Researcher: The target is an animal acylphosphatase, and the site mixes exposed leucines and a tyrosine with charged side chains. How can an antibody Fv cover the greasy parts while satisfying their polar neighbours?

Target: MSLLDKLVRIAVSIIIIDLQYTRLTALEHSLAGWVMNTSHKTVVGQLQGKKASVRLMKKWLKETGSPKSRIDRCKFSNEKTISSLEFSTFTIRK

Starting binder: VH: EVQLLESGGDLIQPGGSLRLSCAASGVTFESGLMSWVRQAPGKGLEWVSIINSGGQTNYADSVKGRFTISRDNSKNTLYLQMHSLRAEDTAVYYCARFRPSRFMDVWGKGTTVTVSS VL: DIVMTQSPSFLSASVGDRVTITCRASQGIGTVLAWYQQKPGKAPKLLIQAASKLQSGVPSRFSGSGSGTEFTLTISSLQPEDFATYYCQQLRNLRGTFGQGTKVEIK

Predicted starting complex, target first:
Amino acid sequence: MSLLDKLVRIAVSIIIIDLQYTRLTALEHSLAGWVMNTSHKTVVGQLQGKKASVRLMKKWLKETGSPKSRIDRCKFSNEKTISSLEFSTFTIRK
Amino acid sequence: EVQLLESGGDLIQPGGSLRLSCAASGVTFESGLMSWVRQAPGKGLEWVSIINSGGQTNYADSVKGRFTISRDNSKNTLYLQMHSLRAEDTAVYYCARFRPSRFMDVWGKGTTVTVSS
Amino acid sequence: DIVMTQSPSFLSASVGDRVTITCRASQGIGTVLAWYQQKPGKAPKLLIQAASKLQSGVPSRFSGSGSGTEFTLTISSLQPEDFATYYCQQLRNLRGTFGQGTKVEIK
Repeated sequence: MSLLDKLVRIAVSIIIIDLQYTRLTALEHSLAGWVMNTSHKTVVGQLQGKKASVRLMKKWLKETGSPKSRIDRCKFSNEKTISSLEFSTFTIRK
Repeated sequence: EVQLLESGGDLIQPGGSLRLSCAASGVTFESGLMSWVRQAPGKGLEWVSIINSGGQTNYADSVKGRFTISRDNSKNTLYLQMHSLRAEDTAVYYCARFRPSRFMDVWGKGTTVTVSS
Repeated sequence: DIVMTQSPSFLSASVGDRVTITCRASQGIGTVLAWYQQKPGKAPKLLIQAASKLQSGVPSRFSGSGSGTEFTLTISSLQPEDFATYYCQQLRNLRGTFGQGTKVEIK
């Protein structure tokens, strides 16, 4: 219970995903951070928020574009507990 | 099965205040978006307000400053506190579960607010 | 502020007709658009999400297309139960605005 209320930061790397729907889903779960396209048609970004919210977002990211792929389309790294959010909202970066 | 049931609609004078409730059953709110949508008699749907799992809100310009959306996850209930009511706020008020990838896939039956002298 | 404009506002058609309803956004919304059906005295029902994705249980005669600013809802062969009002809704800016609606009557 209290552990799920802790704020966490996590990095994300996604092979293919719609940035507008990713941003909207992050906002649905009250997450802050950002995503952007790379020059290699992948998406990178950072998610910050309550651990429970990050868990829901991870589930959505895994389920939204790879039902049959053997390629791991989502990678999560550098999860760390933080004391305060570093961003006020969730944006799409250029 | 998820069900939403609105209550609190009433006949009220202009300038009055009213609080609408929306009770969810079948599942908890699931840390998602919830919304209020209204429909004046014989008119179309008008989005009123949205709240996300963390309590961040957005409002239609027509109600901003007069209406407050809130949620109580322990009671599985969504609220709309309305102040300074006007005749043009007369409508059936629906609550809806709302997801960006699924839009408003669950709606309540509505509760009627009538603002009349 | 994203304004959604539907056309036509009213339409009368015969059973079996192909019906097309259009929705235009005042600025680009990608595919962040849904279509709803509302029958008299009832809450709206989601038909199509993400401009073209049909909801489970919705008959295949309904389809949606479009992106950016122009969107269509098509009923390929109108049935008596399709008498209803149809609304588009955008969510790109989390303000959930609806079009004004299109009332479809069966001749």

Modeller: Every structure and outcome here is a model's prediction, plausible but unverified by measurement. Numbering is sequential along each chain. Binder residues are marked heavy or light; the rest are the target's. Each mutant is compared with the reference, the best design so far.

Researcher: Heavy S31 hydrogen-bonds through its backbone to H29, and light L94 rests against L24 and L27. Does heavy S31F with light L94I improve or worsen binding?

Modeller: It worsens predicted binding. The mutant has no reliable placement, and neither mutation can be blamed individually.

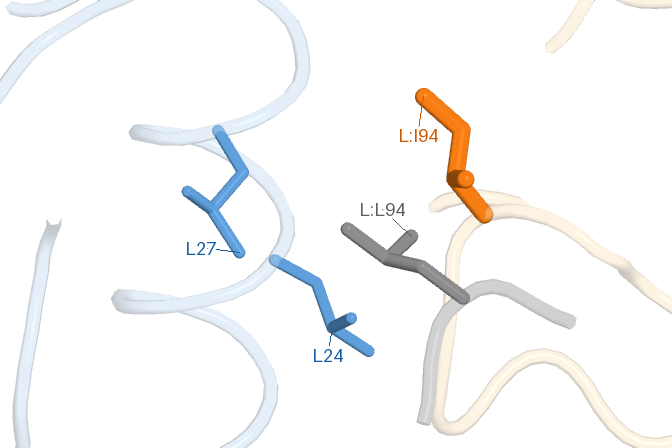
Light L94I beside L24 and L27, with the old side chain gray, the new one orange and target residues blue. Each close-up shows one of several predicted models, with close polar atoms joined by dashes; the discussion ignores those that don't recur across predictions.

Researcher: The backbone of heavy G54 bonds to S30, and light L91 grazes L24. Does heavy G54L with light L91K outperform the reference?

Modeller: No, it is predicted to underperform, with an uncertain pose. Crowding at the glycine or a charge beside L24 could be responsible.

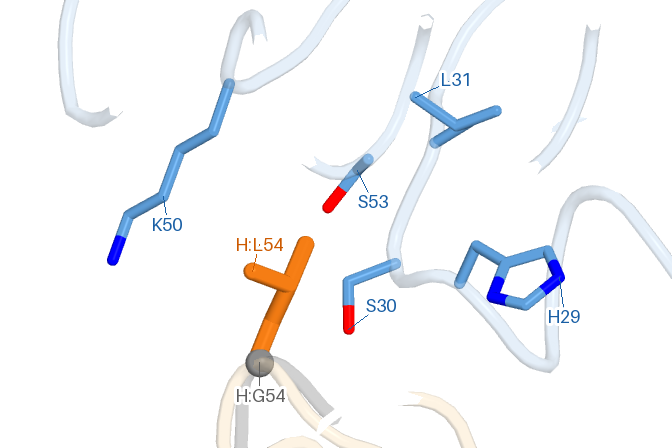
Heavy G54L laid onto the earlier pose, near target H29, S30 and L31.

Researcher: Light G96, in CDR-L3, has no lasting target contact. Is light G96S an improvement?

Modeller: Yes, a predicted improvement, and it becomes the reference. The serine makes no lasting contact either, but light L91 replaces light L94 against L24, and light N93 replaces light R92 in bonding to R23. Serine, being less flexible than glycine, may reshape the loop.

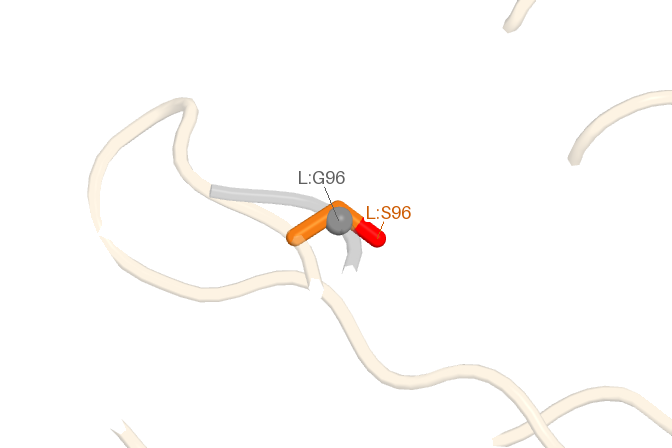
Light G96S, with no target residue close enough to draw.

Researcher: Heavy M104, in CDR-H3, also lacks a steady contact. What would you anticipate from heavy M104S?

Modeller: A large improvement in computed binding, so it is carried forward. The serine stays off the target, but the heavy P100 backbone now bonds to Y21, and heavy S101 bonds to E28 through both backbone and side chain. Heavy S31 loses H29, and heavy N52 and heavy S53 each lose a contact with E28. The smaller residue probably lets CDR-H3 settle against the helix.

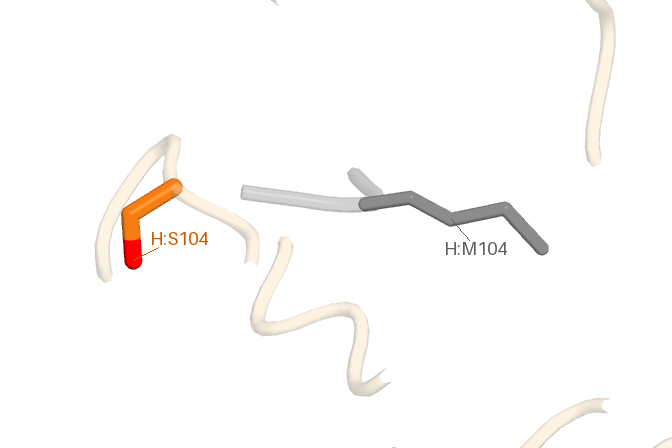
Heavy M104S, with the old binder laid onto the new pose and no target residue near enough to draw.

Researcher: Light G30 skims D18 and Q20. Would light G30L make the complex more or less stable?

Modeller: Much less stable, in the model. Leucine packs against Q20, but light R92 loses its packing there, as does light T31 at D18. The added bulk seems to displace useful neighbours.

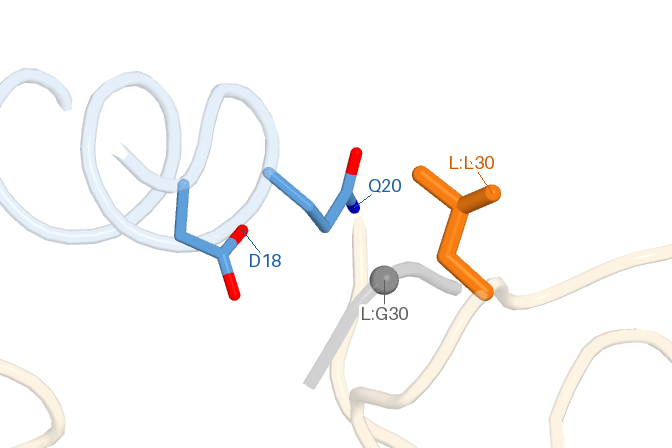
Light G30L beside D18 and Q20.

Researcher: Light I29 only brushes Q20. How do you rate light I29W?

Modeller: Most likely very harmful to predicted binding. Tryptophan reaches target I92, while light T31 loses its packing and hydrogen bonds with D18. The large ring probably distorts CDR-L1.

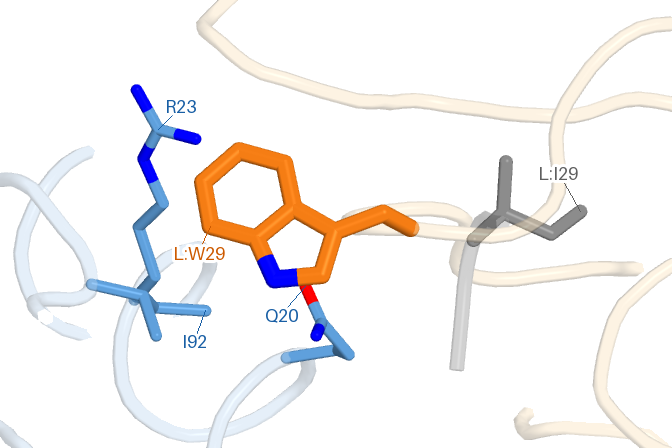
Light I29W near target Q20, R23 and I92, with the old binder laid onto the new pose.

Researcher: Heavy G32 lies at the edge of E28, and heavy S53 bonds to S30. Do heavy G32D and heavy S53E together improve or worsen binding?

Modeller: They greatly worsen modelled binding. The pose shifts, and neither new residue holds a target contact. Repulsion from E28 is plausible, though the two acids' effects cannot be separated.

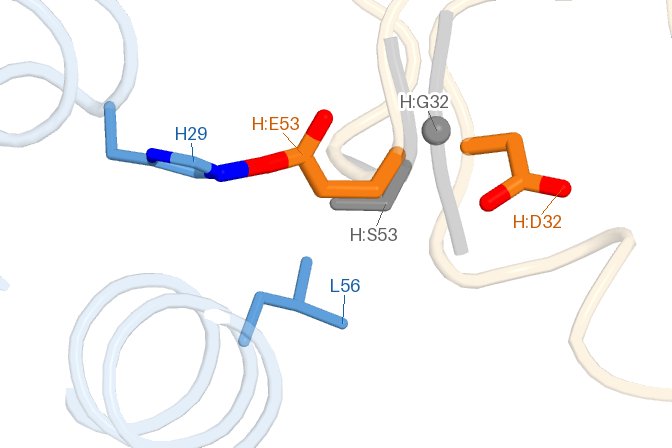
Heavy S53E and heavy G32D with H29 and L56, the old binder laid onto the new pose.

Researcher: Heavy L33 lies against E28. Does heavy L33Q outperform the reference?

Modeller: No, it is predicted to underperform badly. Glutamine still packs there, so the contacts don't explain the drop. Leucine's shape and nonpolar surface may fit better.

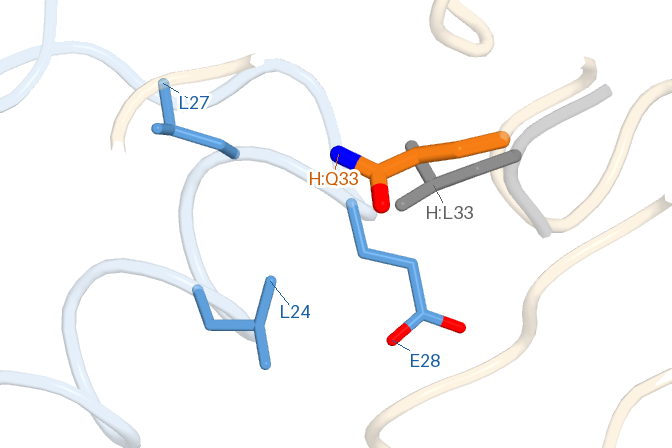
Heavy L33Q beside L24, L27 and E28.

Researcher: Heavy S101 bonds to E28, and meets W60 through packing and a backbone bond. Is heavy S101D an improvement?

Modeller: No, a large predicted regression. Aspartate keeps the backbone bond to E28 and adds a bond to H29, but the hydroxyl bond gives way to two neighbouring negative charges, probably a costly exchange.

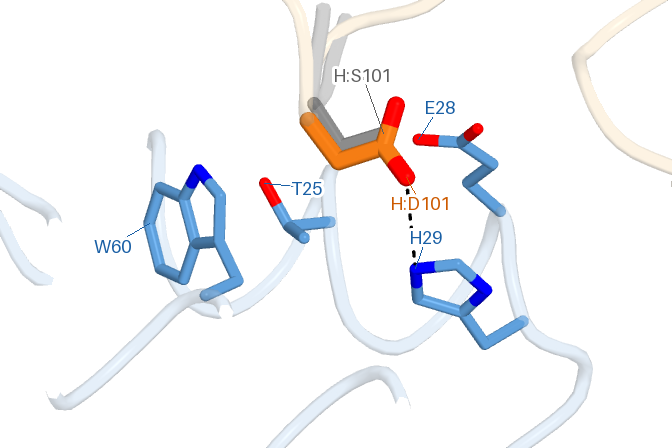
Heavy S101D among T25, E28, H29 and W60.

Researcher: Given the bond from heavy S53 to S30, what would you expect of heavy S53H?

Modeller: Essentially no change in predicted binding, so the reference stands. Histidine merely grazes E28 and S30, suggesting that bond is dispensable.

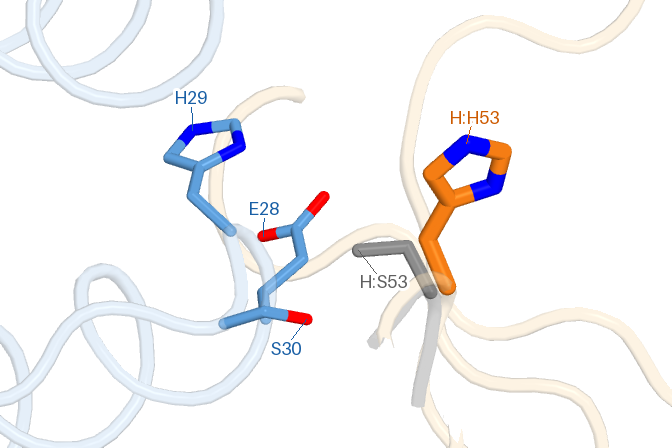
Heavy S53H near E28, H29 and S30.

Researcher: Heavy E30 has no persistent contact, while heavy F103 packs against Y21, T64 and P67. With heavy E30S and heavy F103Y, is the complex more or less stable?

Modeller: More stable, by prediction, and both join the reference. Tyrosine keeps Y21 and trades the other packing for a hydrogen bond to W60. The serine stays clear, and heavy R102 comes near the like-charged K59. The new bond may help, as may shedding an acid, but neither mutation is isolated.

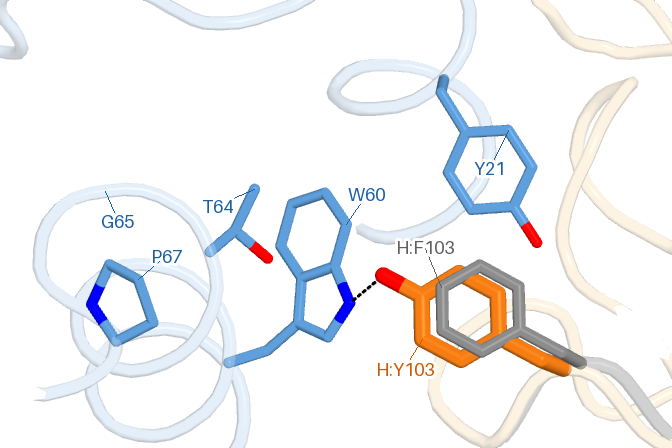
Heavy F103Y with Y21, W60, T64 and P67.

Researcher: Heavy S101 still bonds to E28 and leans on W60. Rate heavy S101T.

Modeller: Most likely harmful, the model suggests. Threonine keeps those contacts and adds packing against T25, E28 and H29, so lost bonds are no explanation. Even one extra methyl may crowd this spot.

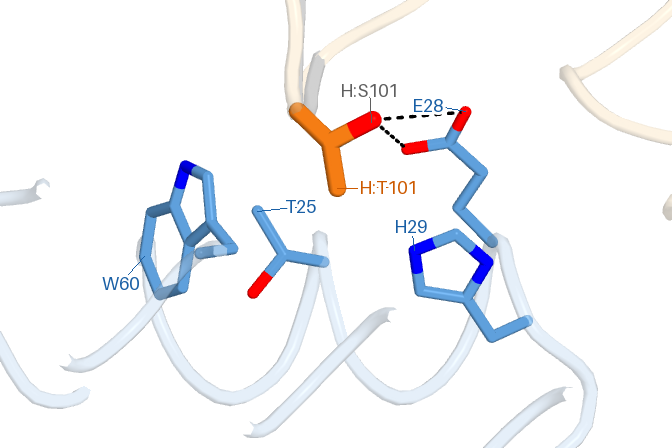
Heavy S101T among T25, E28, H29 and W60.

Researcher: Heavy G32 has only marginal contact with E28. Does heavy G32R improve or worsen binding?

Modeller: It sharply worsens predicted binding, and no dependable pose emerges. Mutants with either charge here fare badly, so the loop may need glycine's size or flexibility.

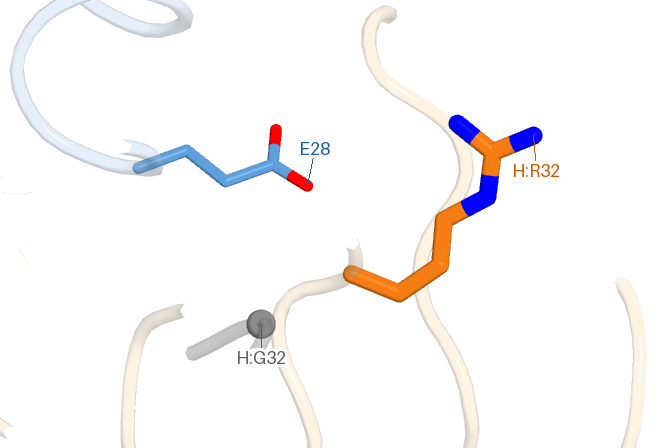
Heavy G32R near E28.

Researcher: Light V32 sits against Q20, Y21 and L24. Does light V32A outperform the reference?

Modeller: No, they are predicted to perform alike, and valine stays. Alanine only brushes D18, Y21 and L24. Light R92 leaves Q20 and nears the like-charged R23, while heavy N52 gains packing on S30. Valine's contacts appear nonessential.

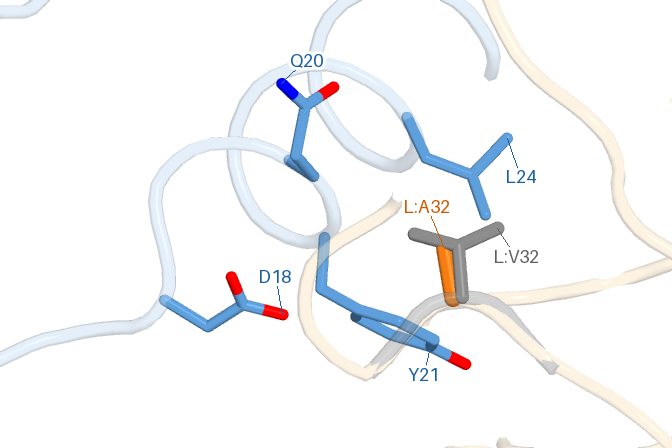
Light V32A with D18, Q20, Y21 and L24.

Researcher: Back at heavy S101, whose hydroxyl bonds to E28, is heavy S101K an improvement?

Modeller: No, a large computed regression. Lysine packs against T25, H29 and W60, its backbone bonds to E28 and W60, and heavy R99 gains a salt bridge to E28. But the hydroxyl bond is gone. Together, the replacements suggest that both serine's smallness and its hydroxyl matter.

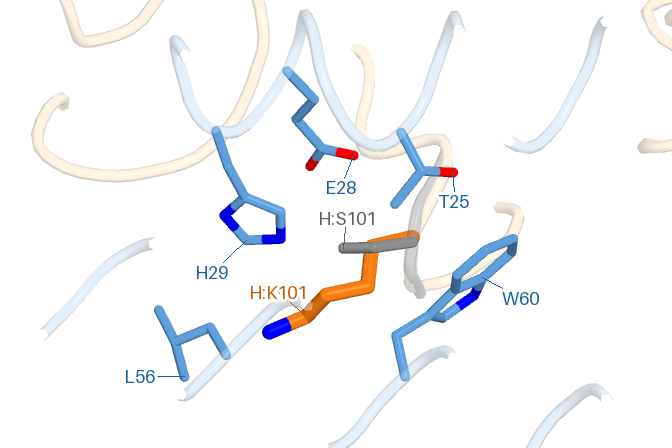
Heavy S101K among T25, E28, H29, L56 and W60.

Researcher: Heavy Q56 skims L27, S30, S88 and T89. What do you anticipate from heavy Q56I?

Modeller: Essentially no change in modelled binding, and it is not kept. Isoleucine makes no steady contact, so those glancing touches probably contribute little.

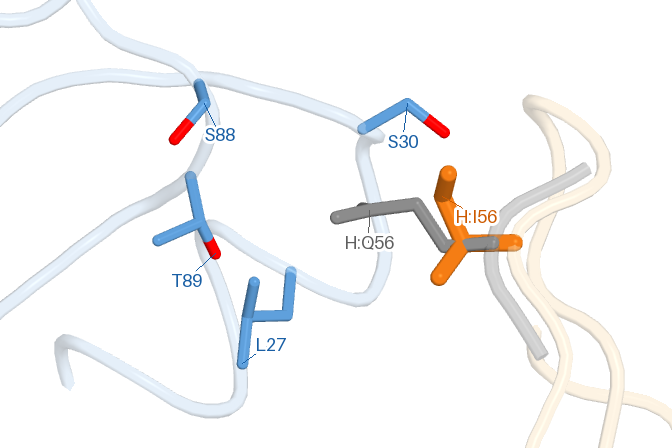
Heavy Q56I with L27, S30, S88 and T89.

Researcher: Heavy L33 still rests on E28. Would heavy L33W make the complex more or less stable?

Modeller: Far less stable, by prediction, with no trustworthy placement. As glutamine also fares badly, this position seems to need both moderate size and nonpolar character.

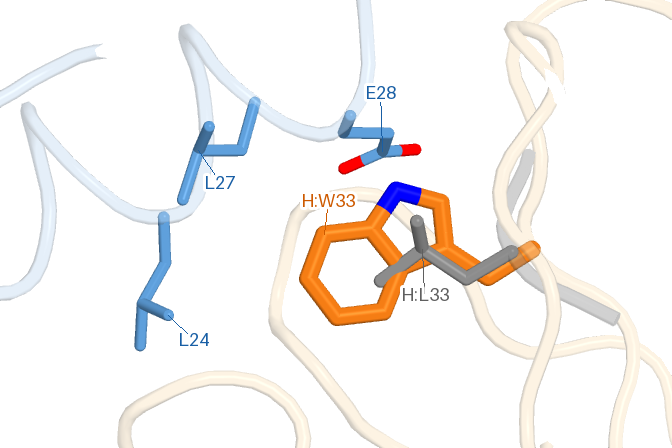
Heavy L33W beside L24, L27 and E28.

Researcher: Heavy N52 bonds to the L27 backbone and, like heavy S53, to S30. Rate heavy N52S with heavy S53T.

Modeller: Most likely neutral in the model, so the reference stays. The serine just reaches L27, and the threonine bonds to the E28 backbone. Heavy Q56 bonds to T89, heavy F98 meets Y21 and heavy R99 pairs with E28, but heavy L33 loses E28 and light N93 its bond to R23. Gains and losses apparently cancel.

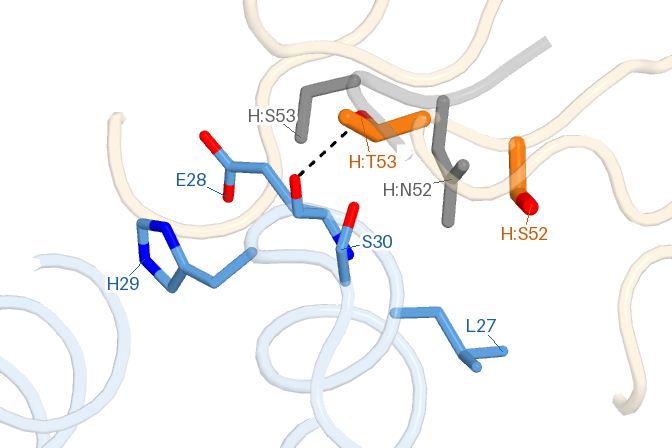
Heavy S53T and heavy N52S near L27, E28, H29 and S30.

Researcher: Which design is best overall?

Modeller: The one carrying light G96S, heavy M104S, heavy E30S and heavy F103Y. It is predicted to bind far better than the start, with a confidently modelled interface.

Its sequence: VH: EVQLLESGGDLIQPGGSLRLSCAASGVTFSSGLMSWVRQAPGKGLEWVSIINSGGQTNYADSVKGRFTISRDNSKNTLYLQMHSLRAEDTAVYYCARFRPSRYSDVWGKGTTVTVSS VL: DIVMTQSPSFLSASVGDRVTITCRASQGIGTVLAWYQQKPGKAPKLLIQAASKLQSGVPSRFSGSGSGTEFTLTISSLQPEDFATYYCQQLRNLRSTFGQGTKVEIK

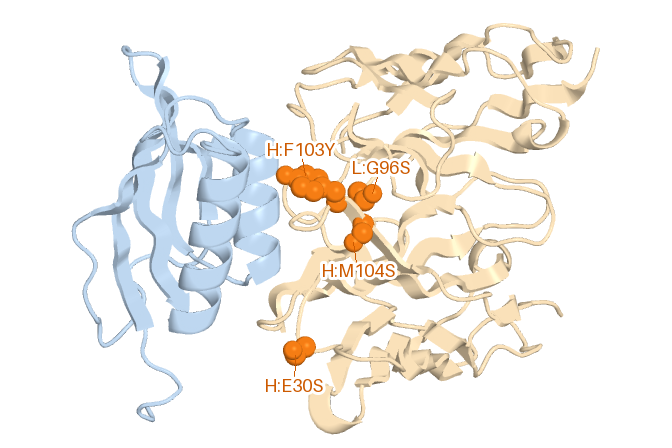
The final complex, with the target pale blue, the binder pale orange and side chains that differ from the start as orange spheres.

Researcher: What does this target want from a binder?

Modeller: The predictions favor a close-fitting CDR-H3. Heavy P100 covers Y21, L24 and E28, heavy S101 offers E28 a small hydroxyl side chain, heavy R102 forms a salt bridge with E63, and heavy Y103 lays its ring against Y21 while bonding to W60. Heavy L33 supplies a medium nonpolar side chain beside E28. Light T31 and light N93 give D18 and R23 polar partners, while light L91 and light L94 cover L24 and L27.

They also favor serine at heavy 104 and light 96, which seems to position the loops indirectly, and they tolerate some change at heavy 52, 53 and 56 and light 32. They disfavor added acids near E28, bulk at light 29 and 30, and replacing heavy G32, heavy L33 or heavy S101, even when the replacement makes more contacts.